# A nanobody against a RidA family protein

The target is a RidA family protein from Bacillaceae.

Target sequence: MKKEILTQNAPQPTGPYSQGLEADGFIFVSGQDGVHPNGELAGDSITEQTIACLKNIEQILKKAGAGLNDIVHMTCHLADLSKDNVYAFNQVYAAYFENVDSKPARITVGSVLMETSVEITAIAYRKKE

Starting nanobody, numbered sequentially along the chain: QVQLQESGGGLVQAGGSLRLSCAASGTIDDIFDMGWYRQAPGKEREFVATILKSGATVYADSVKGRFTISRDNAKNTVYLQMNSLKPEDTAVYYCAVDLDDTPEGLYWGQGTQVTVSS

Predicted structure:
């Protein structure tokens, strides 16, 4: 049975999709980009946008009773896959996952994004009793 | 409501040091991130450093190794220790905080001027 996840502490969906969905212990977080919950761009740098993006994911997971330790896969889209941008992205990513024992599986790719520098989808897993 | 008050700015010779402070007050039960930004004349505001709720720190490349961010949770205060200052560090420095469990974006201080003379 699918259960919708929706929190005001992350950007509201602007189209025909759920902010997140839970099914059979899996949690699917829709693509989060580098905006604050009010929809404002978090800043011009990929560093600022990655911080906001990861916070949005964490807030959505928190609504489902999950956290960063429950993430099993991250699909990371960067608007500009240059060495400098990948380095800046990874600096933030490493800080965010510093205390996570098993880091998520991950892919990082360049993508044409409309107005942001980063967009990430996440899959988390929590075994139910 | 969150109120932010920066202090510690001023004029300093190149190679010198300054320590900025930012005290948060008001409705501040759950500060998630605290950070510093700067804006030089004629330029866009840029990221300097942030310290996450976990204690992990992120720095802009231009300041890494010279600046150190820290926080005192008992005082709801974030600090920026700035060493080996260069003329290009001259800017208005802004404190910013992000709160946990809120639909708002960042809250901003009013800024403090840092001027580094050669």
């Amino acid at each position: 049975m699918k259960k919708e996840i929706l929190t005001q502490n992350a950007p509201q969906p602007t189209g025909p999709y759920s902010q997140g969905l839970e099914a059979d212990g899996f949690i699917f977080v829709s693509g989060q980009d580098g905006v604050h919950p009010n929809g404002e761009l978090a800043g011009d740098s990929i560093t600022e946008q990655t911080i906001a993006c990861l916070k949005n994911i964490e807030q959505i997971l928190k609504k489902a009773g999950a956290g960063l330790n429950d993430i099993v896969h991250m699909t990371c889209h960067l608007a500009d896959l240059s060495k400098d941008n990948v380095y800046a992205f990874n600096q933030v990513y490493a800080a965010y996952f510093e205390n996570v024992d098993s880091k998520p599986a991950r892919i990082t790719v360049g993508s044409v994004l409309m107005e942001t520098s980063v967009e990430i989808t996440a899959i988390a897993y929590r075994k139910k009793e | 409501q969150v109120q932010l008050q920066e202090s510690g700015g001023g004029l300093v010779q190149a190679g010198g040091s300054l320590r900025l402070s930012c005290a948060a007050s008001g409705t501040i039960d759950d500060i998630f991130d605290m950070g510093w930004y700067r804006q030089a004349p004629g330029k866009e505001r840029e990221f300097v450093a942030t310290i996450l709720k976990s204690g992990a720190t992120v720095y802009a490349d231009s300041v890494k190794g010279r600046f150190t961010i820290s926080r005192d949770n008992a005082k709801n205060t974030v600090y920026l220790q700035m060493n080996s200052l260069k003329p290009e560090d001259t800017a208005v420095y802004y404190c910013a905080v992000d709160l946990d469990d809120t639909p708002e974006g960042l809250y901003w201080g009013q800024g403090t001027q840092v001027t580094v003379s050669s």

All structures and binding effects described here are computed, not measured.

## S54W and P103I

The first candidate combines S54W in CDR2 with P103I in CDR3, and its predicted affinity is higher than the starting design's. Ser54 only grazes the target's Asn99, whereas the larger Trp54 rests against target Tyr96 and hydrogen-bonds to the Ala95 backbone. Ile103 trades proline's contact with target Gln8 for Pro37 and Asn38, and forms a main-chain hydrogen bond with Asn38, possibly helped by the amide hydrogen that proline lacks. Either mutation may outweigh the polar contacts lost at binder positions 100 to 102. Both are carried forward in the current lead.

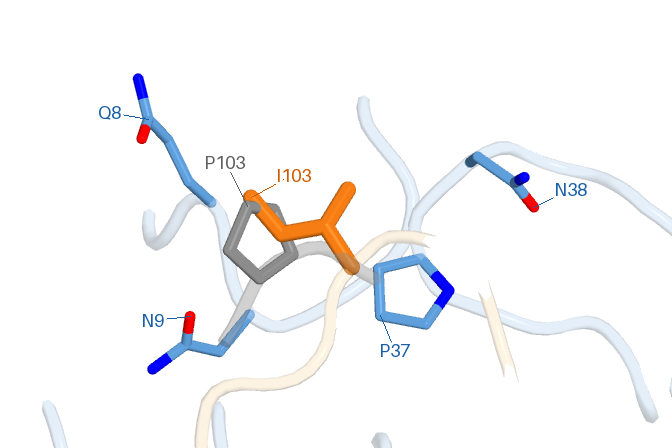
P103I beside target Gln8, Asn9, Pro37 and Asn38, with the old side chain gray, the new one orange and the target blue. Each close-up shows one of several predicted models, with close polar atoms joined by dashes; the text counts only contacts that most of the models share.

## W54V and D98E

With W54V and the CDR3 mutation D98E, predicted affinity is far lower than the current lead's. No reliable pose emerges, so the new contacts are unknown. Valine may be too small to replace tryptophan against target Tyr96, and the longer glutamate may disturb the salt bridge that Asp98 makes with target Lys55.

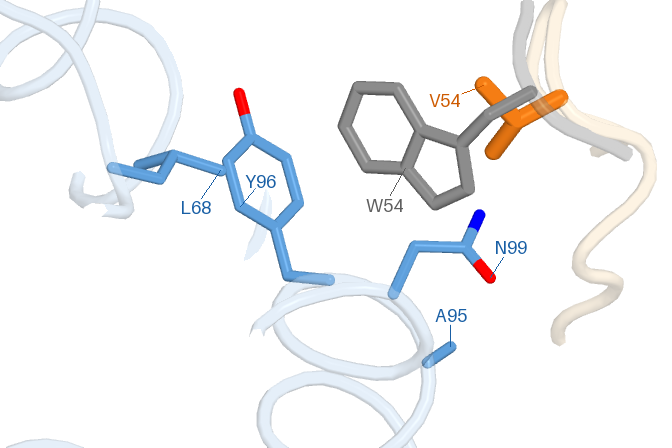
W54V with target Leu68, Ala95, Tyr96 and Asn99.

## L99I and E104F

The CDR3 pair L99I and E104F underperforms the current lead in silico. Ile99 keeps leucine's backbone hydrogen bond to target Lys55. Glu104 only brushes target Asn38, and the phenylalanine replacing it finds no stable partner, while neighboring Ile103 slips off target Pro37. An unburied ring and a shifted loop could explain the decline.

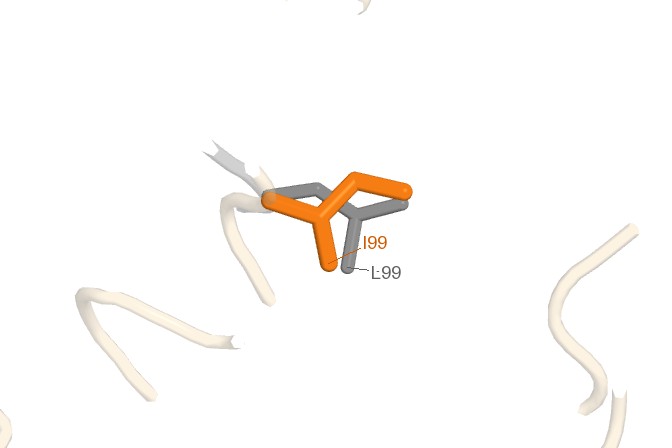
L99I, with no target residue near enough to be drawn.

## F32S and L99I

Pairing F32S in CDR1 with L99I leaves predicted affinity essentially unchanged, and the current lead stays. Serine gives up the ring's packing against target Lys55 and Tyr96, while Ile99 retains its backbone bond. The binder's Asp100 switches its salt bridge from target Lys62 to Lys55. The contacts of Phe32 appear dispensable here, or are offset by this rearrangement.

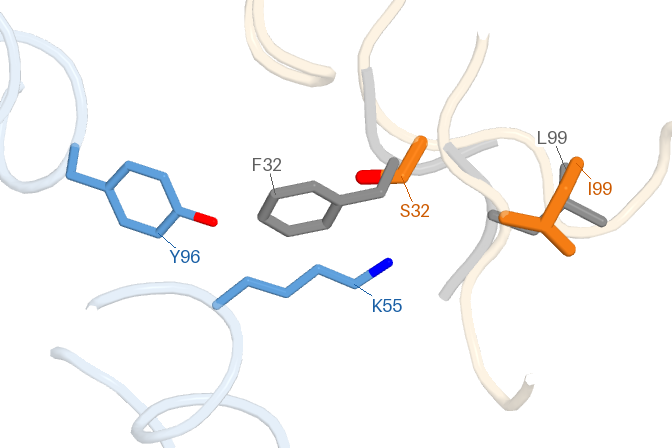
F32S and L99I with target Lys55 and Tyr96.

## D30G and D101E

A candidate carrying D30G in CDR1 and D101E in CDR3 outperforms the current lead in silico. Asp101 scarcely reaches target Asn9, but glutamate, longer by a methylene, lies against it and forms a salt bridge with target Lys62. Elsewhere, binder Lys53 pairs with target Glu58, and binder Phe32 loses its packing. Glutamate's reach is a plausible cause, although D30G may contribute despite making no lasting contact before or after. Both mutations join the current lead.

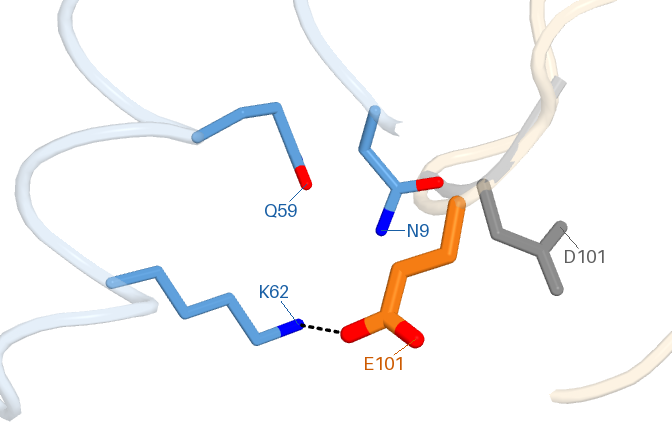
D101E with target Asn9, Gln59 and Lys62.

## L52M and D98S

Predicted affinity is much lower after L52M in CDR2 and D98S. Methionine meets target Ala95 and Tyr96 as leucine does. Serine, however, cannot replace the salt bridge from Asp98 to target Lys55, and the bridges from binder Lys53 and Asp100 also vanish. Losing the charge opposite Lys55 is the likelier cause, though it is not tested alone.

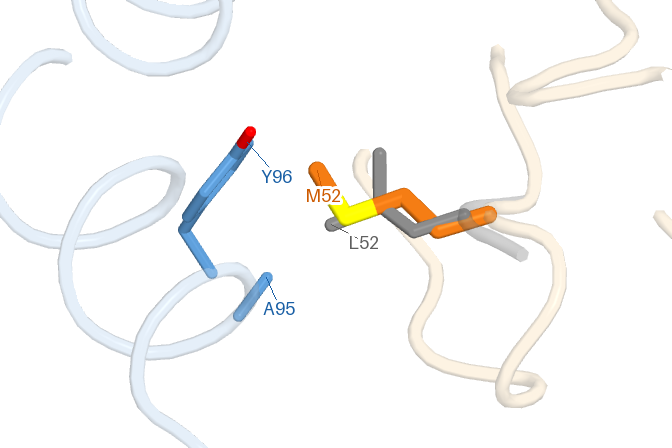
L52M against target Ala95 and Tyr96.

## T57N and E101T

Combining T57N in CDR2 with E101T gives a candidate that underperforms badly in silico. Position 57 skims target Ala95 with either side chain. The short, neutral Thr101 loses glutamate's salt bridge to target Lys62 and nearly all contact with Asn9, which supports the inference that this site favors a long acidic residue.

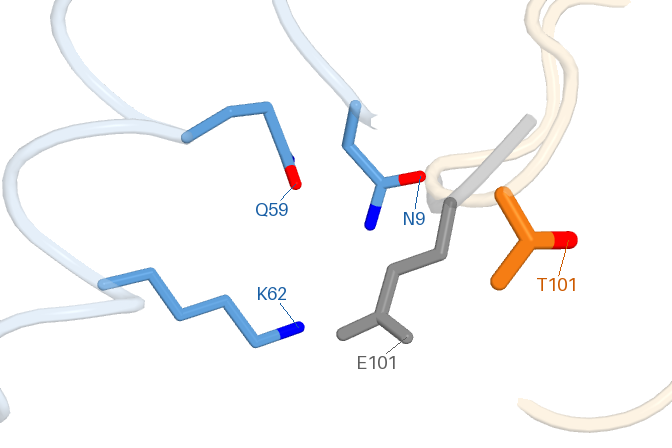
E101T with target Asn9, Gln59 and Lys62.

## T102A and G105L

T102A and G105L, both in CDR3, lower predicted affinity sharply. Position 102 stays marginal, while Leu105 settles against target His36, Asn38 and Glu40, where glycine hardly makes contact. Yet binder Lys53 and Asp100 lose their salt bridges. The loop may need glycine's flexibility, or this polar patch may be a poor partner for leucine.

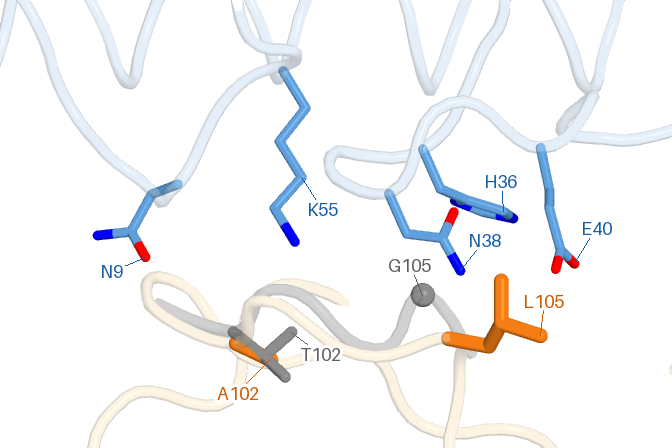
G105L and T102A with target Asn9, His36, Asn38, Glu40 and Lys55.

## L99E and T102E

The candidate with L99E and T102E has lower predicted affinity than the current lead. Glu99 preserves the backbone bond to target Lys55, Glu102 is as peripheral as threonine, and binder Ile103 loses contact with target Gln8. Neither new carboxylate forms a salt bridge, so they may simply add repulsion within an already acidic loop.

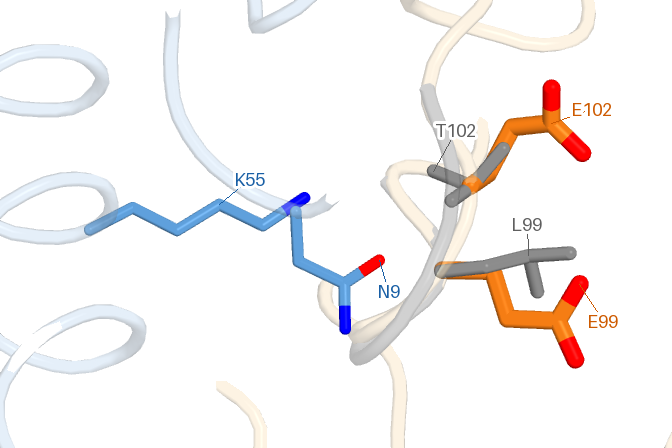
T102E and L99E with target Asn9 and Lys55.

## L52R and L99F

In silico, L52R with L99F underperforms by a wide margin. Phe99 keeps the backbone bond to target Lys55. Arg52 stays against target Tyr96 but leaves Ala95, and pairs with target Glu58 in place of binder Lys53. Nearby Trp54 loses both its packing and its hydrogen bond, suggesting that a long, charged residue at 52 disrupts this hydrophobic cluster.

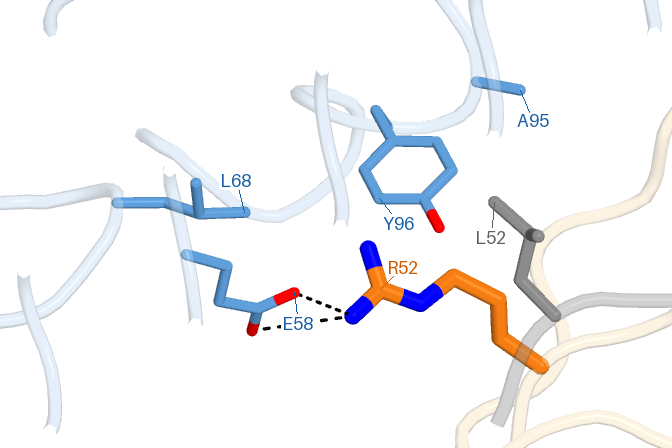
L52R with target Glu58, Leu68, Ala95 and Tyr96.

## T50V and A56V

The CDR2 mutations T50V and A56V give far lower predicted affinity. Position 50 remains at the edge of target Ile51, and Val56 adds target Glu98 to alanine's contact with Ala95. Binder Glu44 also comes near the like-charged target Asp44. These modest changes do not explain so large a loss.

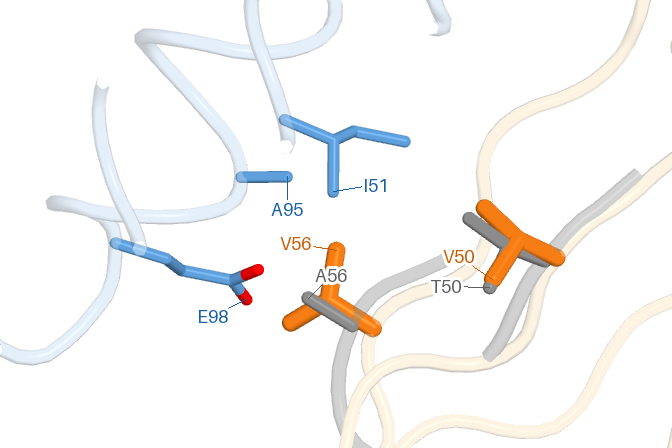
A56V and T50V with target Ile51, Ala95 and Glu98.

## D100E and I103F

With D100E and I103F in CDR3, the candidate greatly underperforms in silico. Glu100 retains aspartate's links to target Gln59 and Lys62. Phe103 keeps the main-chain bond and the contact with target Pro37, and exchanges packing at Gln8 for Asn38. Binder Lys53 loses its bridge to target Glu58, but the contacts offer no clear reason for the size of the drop.

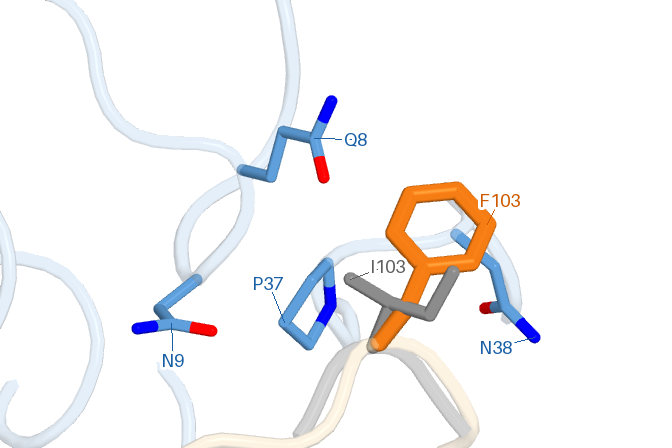
I103F with target Gln8, Asn9, Pro37 and Asn38.

## L52F and L106A

Predicted affinity is lower when L52F is paired with L106A in CDR3. Phe52 extends leucine's contacts with target Ala95 and Tyr96 to Ile51, but Ala106 no longer reaches target His36. The backbone bond from binder Leu99 to target Lys55 also disappears, along with polar contacts from binder Lys53 and Lys64. These losses may mask a benefit from the ring.

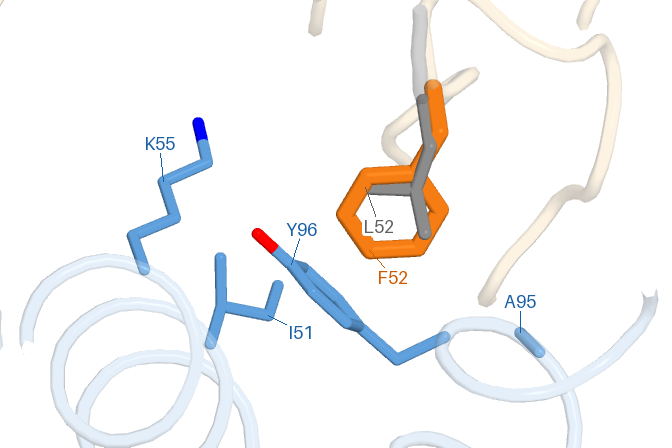
L52F with target Ile51, Lys55, Ala95 and Tyr96.

## L52F and T57K

L52F paired with T57K outperforms the current lead in silico. Phe52 again spans target Ile51, Ala95 and Tyr96, and binder Phe32 regains its packing against target Lys55 and Tyr96. Lys57, like threonine, only skims target Ala95. Fuller hydrophobic packing is a reasonable explanation, although the lysine's share cannot be separated. The bridge from binder Lys53 to target Glu58 is lost here too, so it appears nonessential. Both mutations enter the current lead.

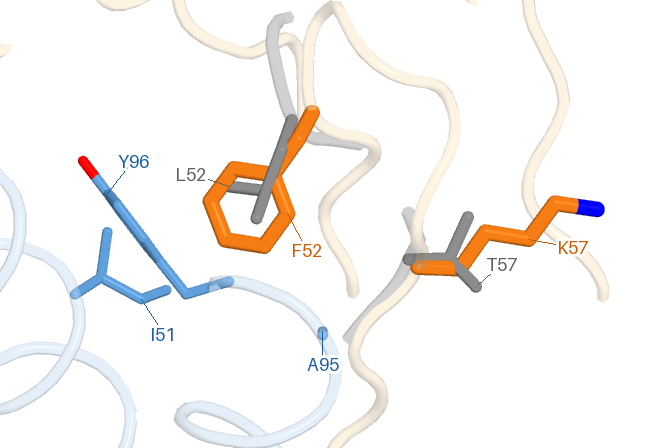
L52F and T57K with target Ile51, Ala95 and Tyr96.

## W54V and A56Y

Relative to this lead, W54V with A56Y has much lower predicted affinity. The complex cannot be modelled with confidence, so any explanation is tentative. Valine removes the ring that lies against target Tyr96, and tyrosine may be too bulky where Ala56 meets target Ala95.

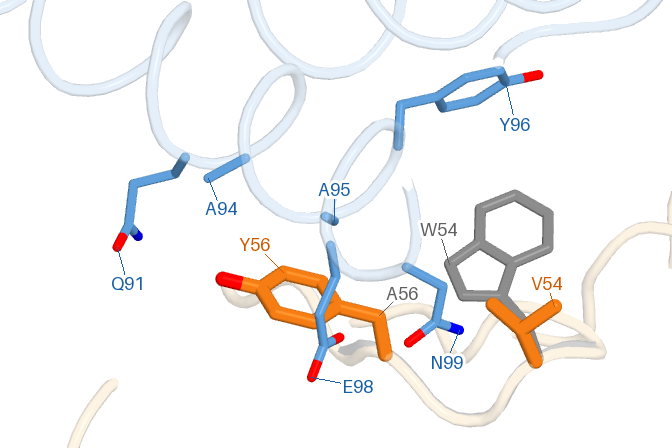
A56Y and W54V with target Gln91, Ala94, Ala95, Tyr96, Glu98 and Asn99.

## F52P and D100N

The F52P and D100N candidate underperforms severely in silico, and its placement on the target is uncertain. Proline removes the ring spanning target Ile51, Ala95 and Tyr96 and may distort CDR2. Asp100 bonds to target Gln59 through its backbone, which asparagine could also do, but the lost charge may matter.

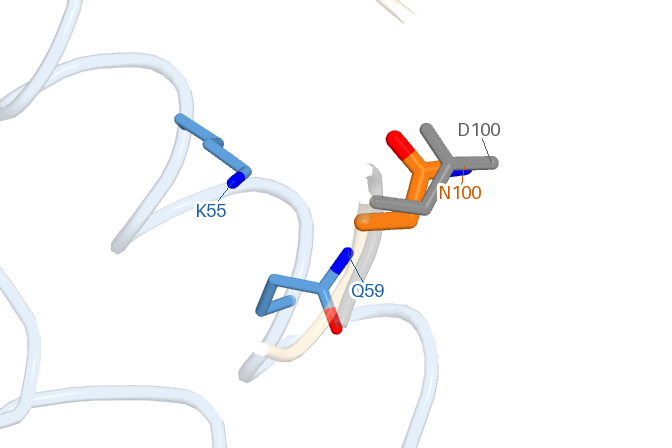
D100N, laid onto the current lead's pose, with target Lys55 and Gln59.

## F32T and L106H

Together, F32T and L106H lower predicted affinity. Thr32 hydrogen-bonds to target Lys55 but gives up the ring's packing across Ile51, Lys55 and Tyr96. His106 engages target His36 more fully than leucine does. Binder Asp33 and Asp100 gain salt bridges, while Leu99 and Asp100 lose backbone bonds. The new polar contacts apparently fail to repay what is lost.

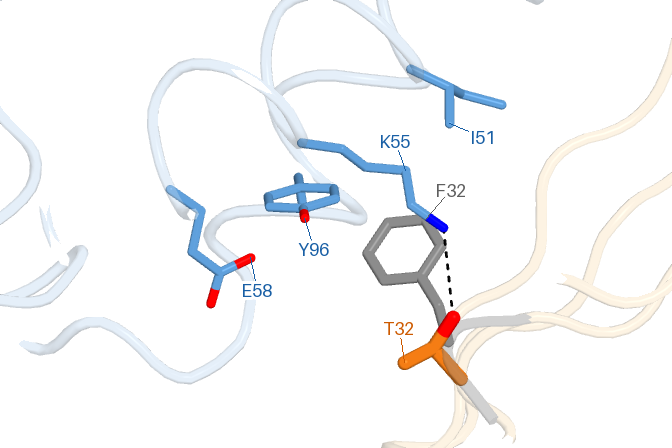
F32T with target Ile51, Lys55, Glu58 and Tyr96.

## F32E and W54D

F32E and W54D leave predicted affinity far lower than the current lead's. Glu32 holds no lasting contact, and Asp54 exchanges tryptophan's hold on target Ala95 and Tyr96 for a hydrogen bond to Asn99. Replacing both rings with carboxylates probably uncovers nonpolar surface that charged groups are ill suited to bury.

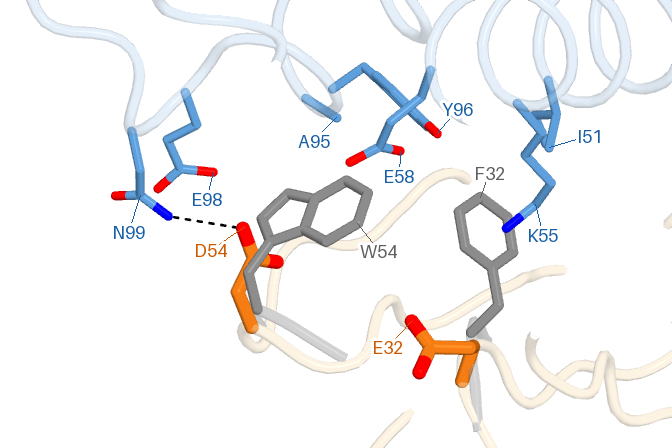
W54D and F32E with target Ile51, Lys55, Ala95, Tyr96 and Asn99.

## The final design

The best design is the L52F and T57K candidate, which also carries D30G, S54W, D101E and P103I. Its predicted affinity is far higher than the starting nanobody's, and its interface is modelled with confidence.

Final sequence: QVQLQESGGGLVQAGGSLRLSCAASGTIDGIFDMGWYRQAPGKEREFVATIFKWGAKVYADSVKGRFTISRDNAKNTVYLQMNSLKPEDTAVYYCAVDLDETIEGLYWGQGTQVTVSS

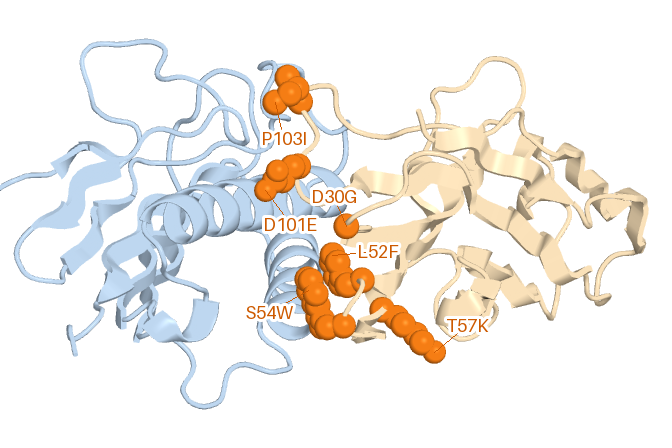
The final complex, with the target pale blue, the binder pale orange and the mutated side chains as orange spheres.

## What this target wants from a binder

The predictions favor aromatic cover for the target's helical surface at Ile51, Ala95 and Tyr96. The binder supplies it through Phe52 and Trp54, with support from the more replaceable Phe32 and a small Ala56 alongside. Binder Tyr37, Phe47 and Val58 extend the interface over target Thr47, Glu48 and Val92, though no candidate tests them.

In CDR3, the predictions favor acids placed opposite target lysines: Asp98 for Lys55 and the longer Glu101 for Lys62. Binder positions 99 and 100 contribute backbone hydrogen bonds, and the aliphatic Ile103 fits target Gln8, Pro37 and Asn38 while pairing with the main chain of Asn38.

They disfavor small residues at binder position 54, arginine or proline at 52, short neutral residues at 98 and 101, extra bulk at 56, 103 or 105, and added acids without a partner. Because the mutations come in pairs, each preference remains an inference. Added contacts alone do not ensure higher predicted affinity, which appears to depend on keeping the aromatic cluster and the CDR3 salt bridges intact together.